The target is pyridoxamine 5'-phosphate oxidase from Enemella dayhoffiae.

Target sequence: MNDPVQELDESECWRLLGSQQVGRLATGAQPRPEIFPVNFVLDEGSIVFRTAPGNKLITLVINNQVAFEVDEYAAEASGWSVVCHGRAAIVEDAERIDRIAGLGLQPWVSTIKTHYVAIEVDEITGRRFNFGEQPEIEG

Starting nanobody (VHH), numbered sequentially along the chain: QVQLQESGGGLVQAGGSLRLSCAASGSIVSYYAMTWYRQAPGKQREWVATMTPNGVIVYASSVEGRFTLSRDNAKNTVYLQMNSLKPEDTAVYYCNLNTGRSYYWGQGTQVTVSS

Folding the sequences together gives this model.
Amino acid sequence: MNDPVQELDESECWRLLGSQQVGRLATGAQPRPEIFPVNFVLDEGSIVFRTAPGNKLITLVINNQVAFEVDEYAAEASGWSVVCHGRAAIVEDAERIDRIAGLGLQPWVSTIKTHYVAIEVDEITGRRFNFGEQPEIEG
Amino acid sequence: QVQLQESGGGLVQAGGSLRLSCAASGSIVSYYAMTWYRQAPGKQREWVATMTPNGVIVYASSVEGRFTLSRDNAKNTVYLQMNSLKPEDTAVYYCNLNTGRSYYWGQGTQVTVSS
């Protein structure tokens, strides 16, 4: 009843995930975990973002087990967090690349080559919480 | 299940305007990304415009400045206002809803722009 933390069902988790434009990508240890903010879109159970060539992209190829998190806090002492665990891979299929571009993840127009990375979500969980007063204790 | 119904297509002369509507079953247009696509005969489906749940709107470069996407949450409907239409805008226009796990499509509405 006065539980400060409530688990969200899967459908609500997906809805909340899709309501956000930026999430936190957490990589596996190689040699240590890293966390990156990324702009993303959703595509058929995948989280898709763009990244430039570099060490982040290489790390994901070597250790594709990742976590992804989005959250939102209200000033009135409530909030929610959704965490995904999944497998990251470079998107190489041209038809999928065209579809992803149409999801609002804007095409990069600079001369810098970029790649799309998709996280195939294996598990999604979420919690809603309140920062208010502690539950009343009864005898 | 989500059902989407497009309307508002038709025949119009170049330079003219049309407003497409996509009515969704249930009160869901503010919860999911809503997208318009179009497909001309013999061509691949082309992205036109997307509205995110948070109200961010992105347009394909071929339509930016001419098309305007909007929504009416009370009517659970998104609109595509198409101005300054060109013959190359001739296509079947499809409304799409993305739940993150699944895509839902309408049946499409034909837009024909004559010169």

All structures and binding effects described here are computed predictions, not experimental measurements.

## Design 1

The binder mutation p.Ala33Val enlarges a CDR1 alanine that has no steady contact with the target. Against the starting nanobody, it is predicted to give a better binder, and the variant becomes the working design. Val33 grazes target Gly18. Because glycine has no side chain, it may leave a shallow space that valine fills better than alanine.

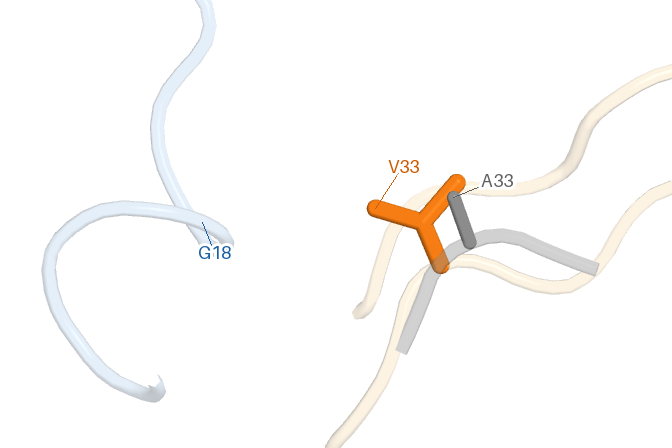
Binder p.Ala33Val beside target Gly18, with the old side chain in gray, the new one in orange and the target in blue. Throughout, dashed lines are the polar contacts of just the one model drawn; the discussion ignores those that don't recur across predictions.

## Design 2

In p.Val33Tyr + p.Pro53His + p.Thr99Met, each CDR gains a larger residue. Beforehand, binder Pro53 rests against target Gly18 and Ser19, while binder Val33 and Thr99 lightly touch target Gly18 and Trp14, respectively. The combination greatly weakens predicted affinity and is dropped. No reliable binding pose emerges. The added bulk may crowd this target helix, although no single mutation can be blamed.

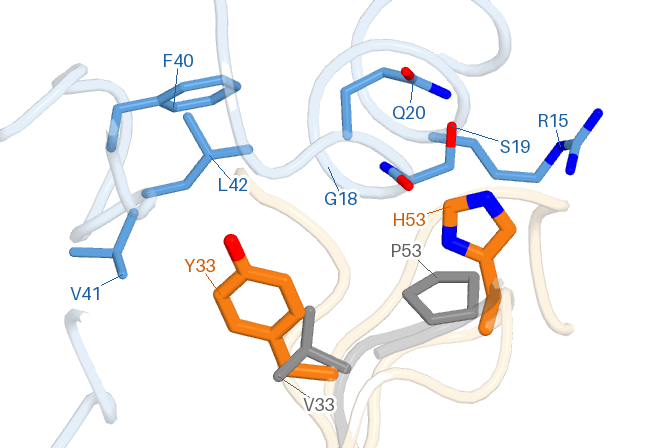
Binder p.Val33Tyr + p.Pro53His, overlaid on the earlier pose, near target Gly18, Ser19 and Phe40.

## Design 3

The set p.Val58Trp + p.Thr99Ser + p.Gly100Asp alters CDR2 and CDR3. Binder Val58 and Thr99 brush target Gly104 and Trp14, respectively, and binder Gly100 forms backbone-to-backbone hydrogen bonds with target Glu44 and Gly45. Modelled target engagement is sharply reduced, so the working design stands. The variant cannot be placed with confidence. One possibility is that aspartate fits poorly where the backbone runs close to an acidic target loop.

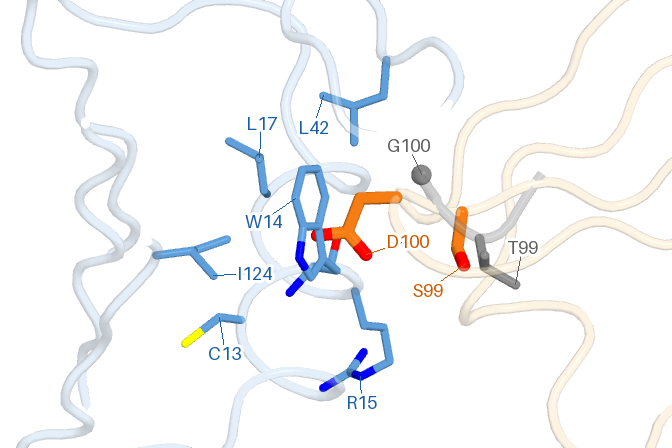
Binder p.Thr99Ser + p.Gly100Asp, overlaid on the earlier pose, near target Trp14, Leu17 and Leu42.

## Design 4

The mutations p.Tyr31Phe + p.Tyr32Leu + p.Tyr103Met replace three binder tyrosines. In CDR1, Tyr31 lies against target Arg15 and Tyr32 just reaches it. In CDR3, Tyr103 hydrogen-bonds to target Asp43 and contacts target Glu44, Arg99 and Leu103. The variant is predicted to be a much looser binder and is set aside. Its pose is uncertain, so the loss of hydroxyl groups and aromatic surface is only a candidate explanation.

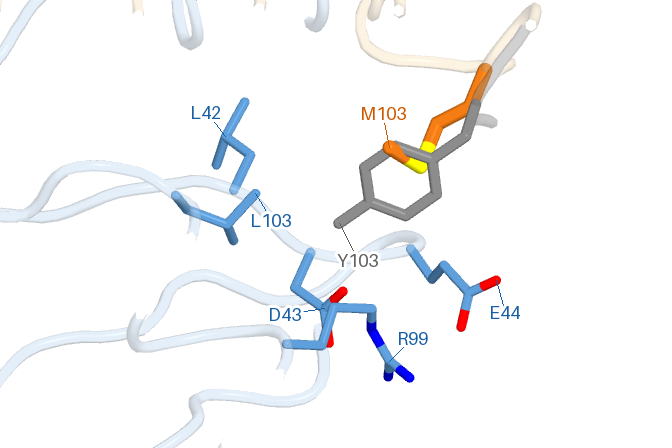
Binder p.Tyr103Met, overlaid on the earlier pose, near target Asp43, Glu44, Arg99 and Leu103.

## Design 5

In p.Val33Leu + p.Pro53Asn + p.Gly100Leu, the binder gives up the valine skimming target Gly18, the proline on target Gly18 and Ser19, and the glycine paired with target Glu44 and Gly45. The variant is expected to fall far short of the working design in binding and is not kept. No dependable complex is obtained. The leucines may need more room than this closely fitting surface offers, and removing proline may loosen CDR2.

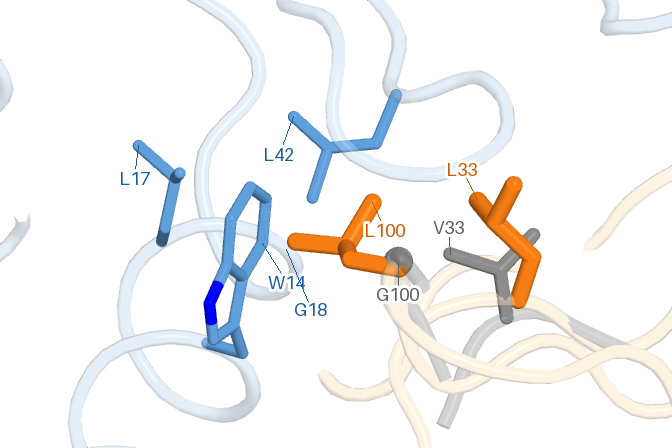
Binder p.Val33Leu + p.Gly100Leu, overlaid on the earlier pose, near target Trp14, Gly18 and Leu42.

## Design 6

The set p.Tyr31Arg + p.Gly100Asn + p.Tyr103Arg changes binder residues that meet, respectively, target Arg15, the target backbone at Glu44 and Gly45, and the patch around target Asp43. With these in place, computed binding falls steeply, and the working design is retained. The new contacts are unresolved. The arginines could be repelled by target Arg15 and Arg99, and asparagine could obstruct the backbone pairing.

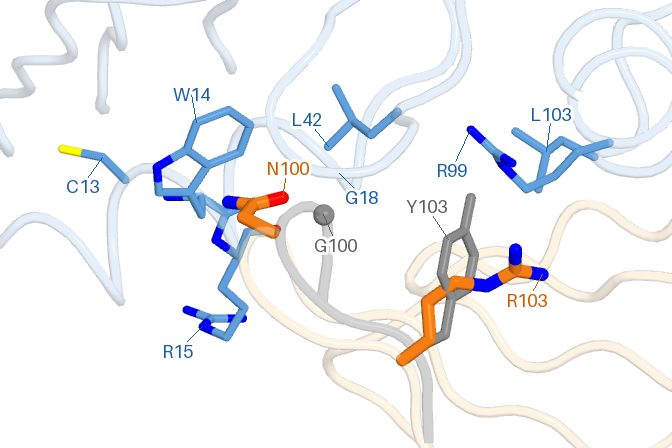
Binder p.Gly100Asn + p.Tyr103Arg, overlaid on the earlier pose, near target Trp14, Arg99 and Leu103.

## Design 7

The mutation p.Tyr32Asp replaces a CDR1 ring that makes only glancing contact with target Arg15. Against the working design, it is predicted to leave a far poorer binder and is discarded. No reliable pose is found, despite the opposite charges of aspartate and arginine. The slight original contact does not explain so large a loss; the ring may help to shape the binder's own loops.

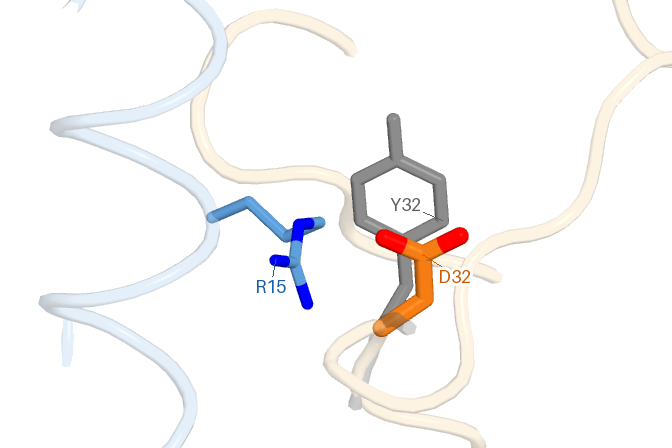
Binder p.Tyr32Asp, overlaid on the earlier pose, beside target Arg15.

## Design 8

The mutations p.Tyr31Phe + p.Asn98Ser + p.Tyr103Asp span CDR1 and CDR3. Binder Tyr31 leans on target Arg15, while binder Asn98 and Tyr103 hydrogen-bond to the target's Leu42 backbone and Asp43, respectively. The set severely weakens predicted affinity and is not carried forward. Its binding geometry is uncertain. Serine may be too short to reach the backbone, and aspartate would bring negative charge toward target Asp43 and Glu44.

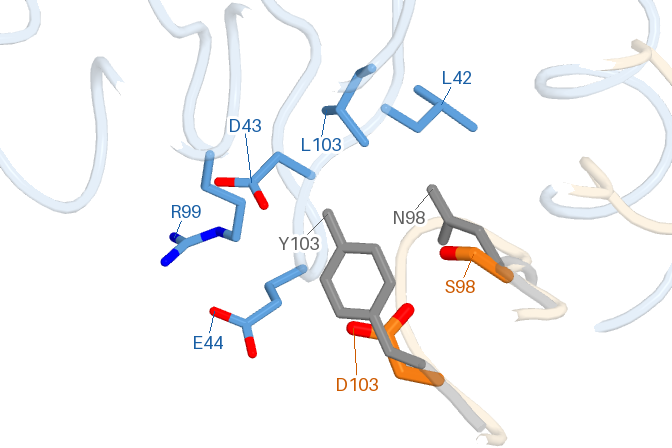
Binder p.Asn98Ser + p.Tyr103Asp, overlaid on the earlier pose, near target Leu42, Asp43 and Glu44.

## Design 9

In p.Val56Ile + p.Val58Pro + p.Tyr103Asn, the binder loses CDR2 valines that contact target Gln21 and, faintly, Gly104, together with the tyrosine bonded to target Asp43. Predicted engagement is far below that of the working design, which stays. The variant has no trustworthy placement. Proline lacks a backbone amide hydrogen and might disturb the strand beside the CDR2 turn, but its effect is not isolated.

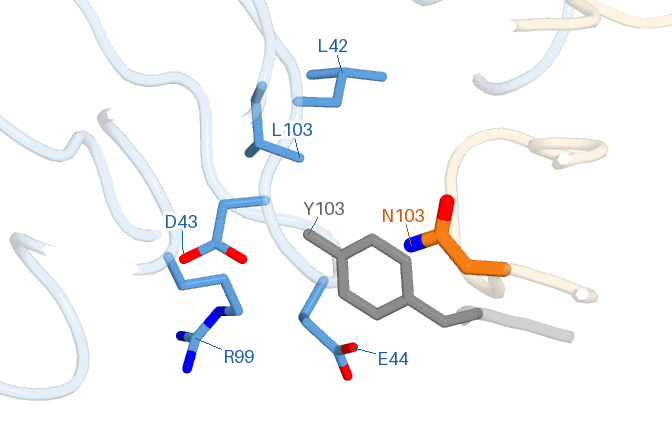
Binder p.Tyr103Asn with target Asp43, Glu44, Arg99 and Leu103.

## Design 10

The set p.Tyr31Leu + p.Pro53Ser + p.Tyr103His exchanges binder rings that sit, respectively, on target Arg15, on target Gly18 and Ser19, and beside target Asp43. The variant is modelled as a much looser binder and is dropped. Without a credible pose, the cause remains open. Reduced packing along the target helix and a more flexible CDR2 are both plausible.

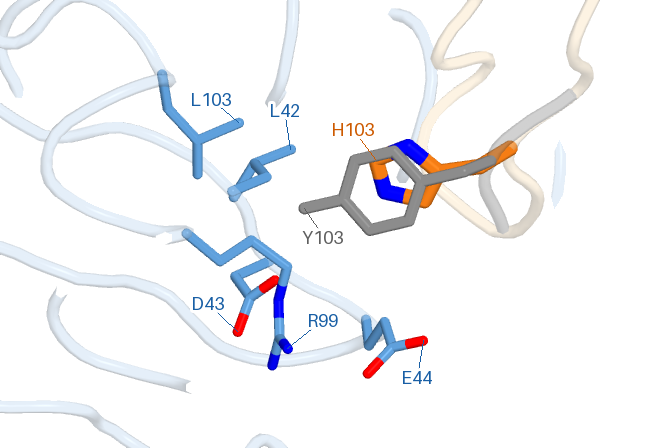
Binder p.Tyr103His, overlaid on the earlier pose, near target Asp43, Glu44, Arg99 and Leu103.

## Design 11

The mutations p.Tyr31Asp + p.Thr52Trp + p.Asn54Lys alter CDR1 and CDR2. Binder Tyr31 rests on target Arg15, binder Thr52 packs against and hydrogen-bonds to target Gln21, and binder Asn54 hydrogen-bonds to the target's Gln21 and Ser19 backbone. The variant is expected to far surpass the working design in binding, and all three mutations are carried forward.

Binder Asp31 keeps the packing against target Arg15 and adds a salt bridge to it. Binder Trp52 lies against target Gln21, and binder Lys54 forms a salt bridge with target Glu72. Complementary charges and a broad aromatic surface probably outweigh the lost hydrogen bonds, though the gain belongs to the set as a whole.

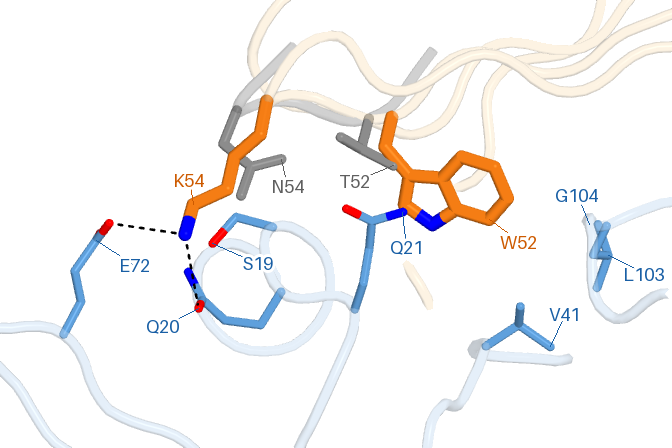
Binder p.Thr52Trp + p.Asn54Lys with target Ser19, Gln21, Val41 and Glu72.

## Design 12

The set p.Asn98Arg + p.Gly100Asn + p.Arg101Tyr lies within CDR3. Binder Asn98 bonds to the target backbone at Leu42, as binder Gly100 does at Glu44 and Gly45. Binder Arg101 forms a salt bridge with target Glu10, hydrogen-bonds to target Ser11 and lies on target Trp14. With these mutations, predicted binding drops sharply, and none is kept. No reliable pose remains, perhaps because the loop's backbone contacts and charge pairing are disturbed together.

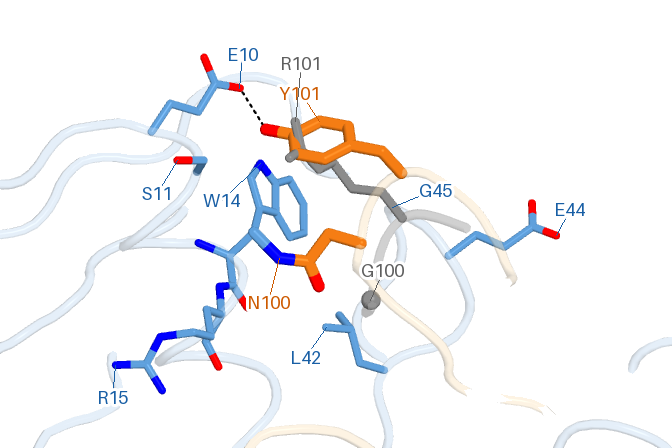
Binder p.Gly100Asn + p.Arg101Tyr with target Glu10, Trp14, Glu44 and Gly45.

## Design 13

In p.Val58Phe + p.Gly100Thr + p.Arg101Ala, the binder exchanges the valine near target Gly104, the glycine paired with target Glu44 and Gly45, and the arginine on target Glu10, Ser11 and Trp14. The result is predicted to be a far poorer binder, leaving the working design in place. Its contacts cannot be assigned. Alanine cannot form the salt bridge and branched threonine may crowd the backbone pairing, so either could contribute.

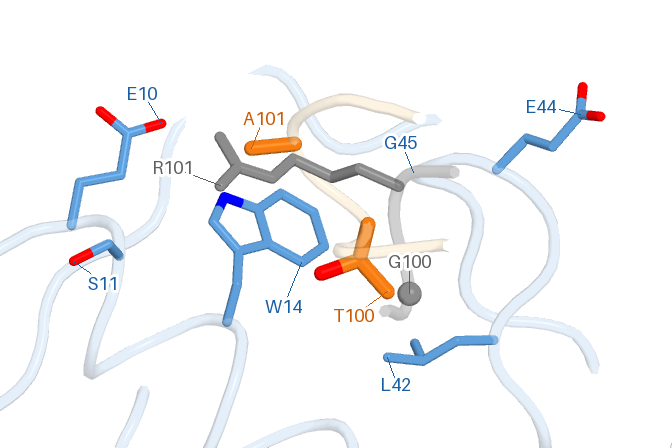
Binder p.Gly100Thr + p.Arg101Ala with target Glu10, Ser11, Trp14 and Gly45.

## Design 14

The mutation p.Tyr103His changes the CDR3 tyrosine that hydrogen-bonds to target Asp43 and packs among target Asp43, Glu44, Arg99 and Leu103. It leaves predicted affinity about as it is, and the working design keeps tyrosine. Binder His103 preserves the bond to target Asp43 and the contact with target Leu103, suggesting that a smaller polar ring suffices. The loss in design 10 therefore more likely involves its other mutations, although the background differs.

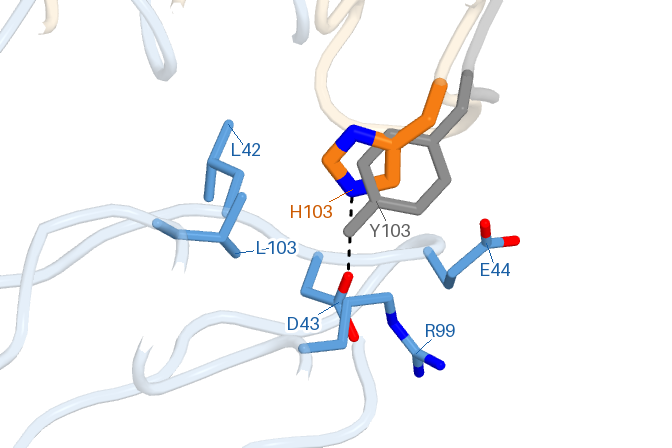
Binder p.Tyr103His with target Asp43, Glu44, Arg99 and Leu103.

## Design 15

The mutation p.Gly100Val adds a branched side chain where the CDR3 backbone pairs with target Glu44 and Gly45. Computed engagement is greatly reduced, and glycine is retained. The variant cannot be positioned reliably. This site probably lacks room for a side chain or requires a backbone shape that glycine adopts most easily, which would also fit the earlier combinations containing aspartate, leucine, asparagine or threonine here.

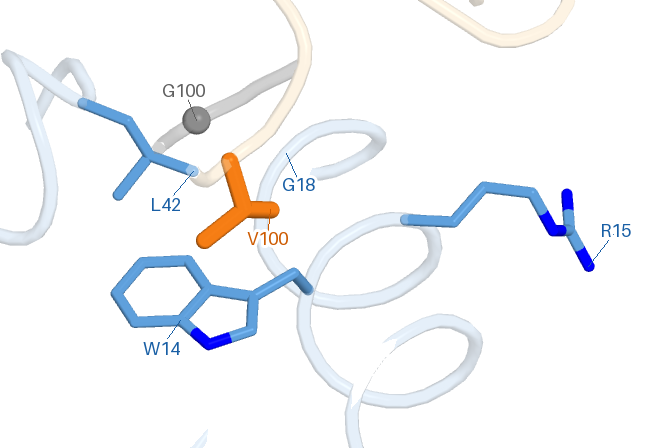
Binder p.Gly100Val, overlaid on the earlier pose, near target Trp14, Arg15, Gly18 and Leu42.

## Design 16

The mutation p.Arg101His shortens the CDR3 side chain that engages target Glu10, Ser11 and Trp14. It is predicted to make a looser binder and is not adopted. Binder His101 still packs against target Trp14 and gains a hydrogen bond to it, but the links to target Glu10 and Ser11 disappear. Histidine is shorter and mostly uncharged, so it likely cannot replace arginine's reach and charge.

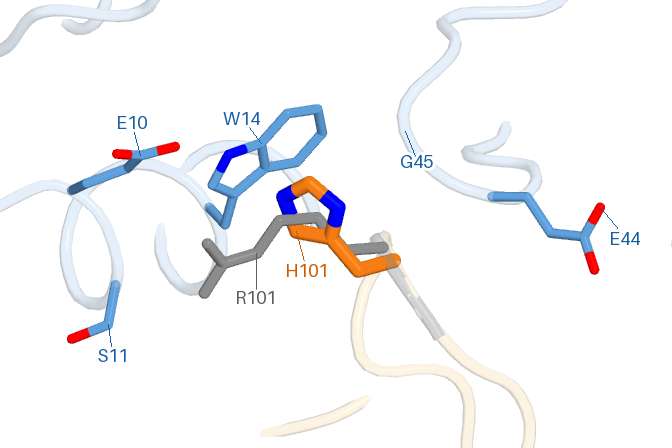
Binder p.Arg101His with target Glu10, Ser11 and Trp14.

## Design 17

The mutation p.Val58Tyr enlarges a CDR2 residue that only skims target Gly104. The variant is expected to surpass the working design in binding and takes its place. Binder Tyr58 packs against target Gly104 and hydrogen-bonds to target Gln21. Nearby, binder Trp52 gains packing with target Val41 and a hydrogen bond to the target Leu103 backbone, while binder Val56 loses its contact with target Gln21. The benefit probably reflects both tyrosine spanning two target loops and a better-seated tryptophan.

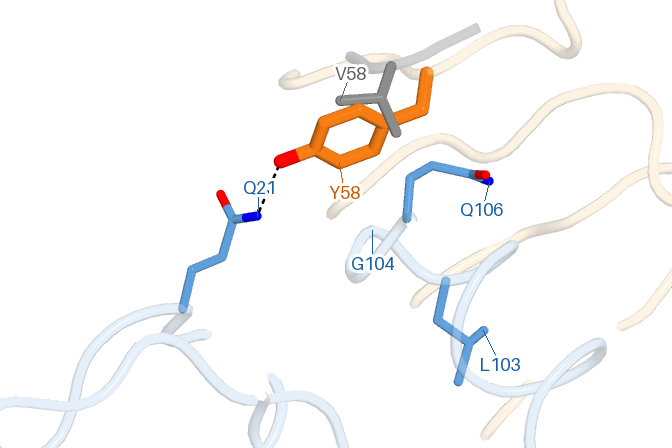
Binder p.Val58Tyr with target Gln21, Leu103, Gly104 and Gln106.

## Design 18

The mutation p.Gly100Arg puts a long, charged side chain on the CDR3 residue whose backbone bonds to target Glu44 and Gly45. With it in place, modelled binding falls steeply, and the working design is unchanged. No convincing pose is obtained. Nearby target acids apparently do not compensate, consistent with a constraint of space or backbone shape.

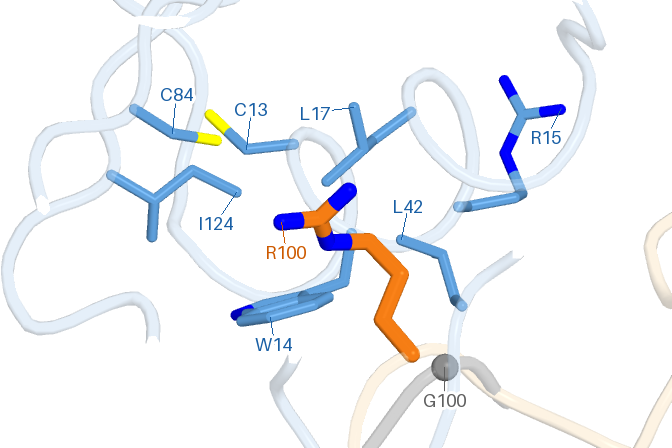
Binder p.Gly100Arg, overlaid on the earlier pose, near target Trp14, Leu17 and Leu42.

## Final design and target preferences

The best design overall is design 17, which carries p.Tyr31Asp + p.Ala33Val + p.Thr52Trp + p.Asn54Lys + p.Val58Tyr. It is predicted to bind far better than the starting nanobody, and its interface is modelled with confidence.

Final sequence: QVQLQESGGGLVQAGGSLRLSCAASGSIVSDYVMTWYRQAPGKQREWVATMWPKGVIYYASSVEGRFTLSRDNAKNTVYLQMNSLKPEDTAVYYCNLNTGRSYYWGQGTQVTVSS

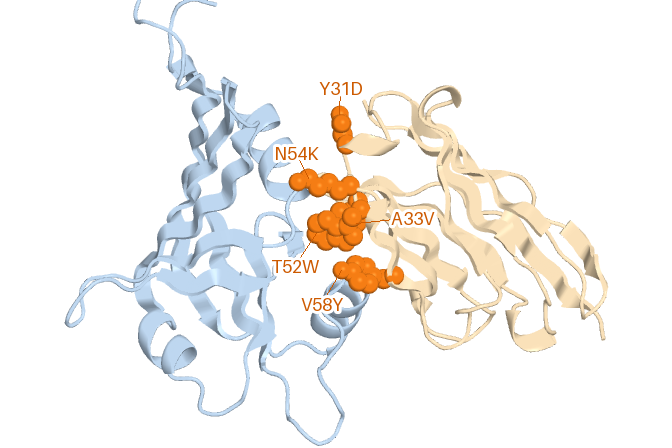
The whole final complex, with the target in pale blue, the binder in pale orange and side chains that differ from the start as orange spheres.

In CDR1 and CDR2, the predictions favor complementary charges, with binder Asp31 facing target Arg15 and binder Lys54 facing target Glu72, a pair tested only together with binder Trp52. They also favor hydrogen-bonding aromatics, binder Trp52 and Tyr58, between target Gln21 and target Leu103 and Gly104. Compact binder Val33 and Pro53 suit the helix at target Gly18 and Ser19. Binder Trp47 and Thr50 bond to the target Gly102 backbone, but alternatives there are untested.

In CDR3, the predictions favor the original residues: Asn98 for the target Leu42 backbone, Gly100 for backbone pairing with target Glu44 and Gly45, and the long, positive Arg101 for target Glu10, Ser11 and Trp14. Binder position 103 accepts tyrosine or histidine, both rings that hydrogen-bond to target Asp43.

The binder changes most clearly disfavored are adding a side chain at Gly100, replacing Tyr32 with aspartate and, less severely, replacing Arg101 with histidine. Mutations of binder Pro53 and Asn98 also warrant caution, although their predicted losses come only from combinations.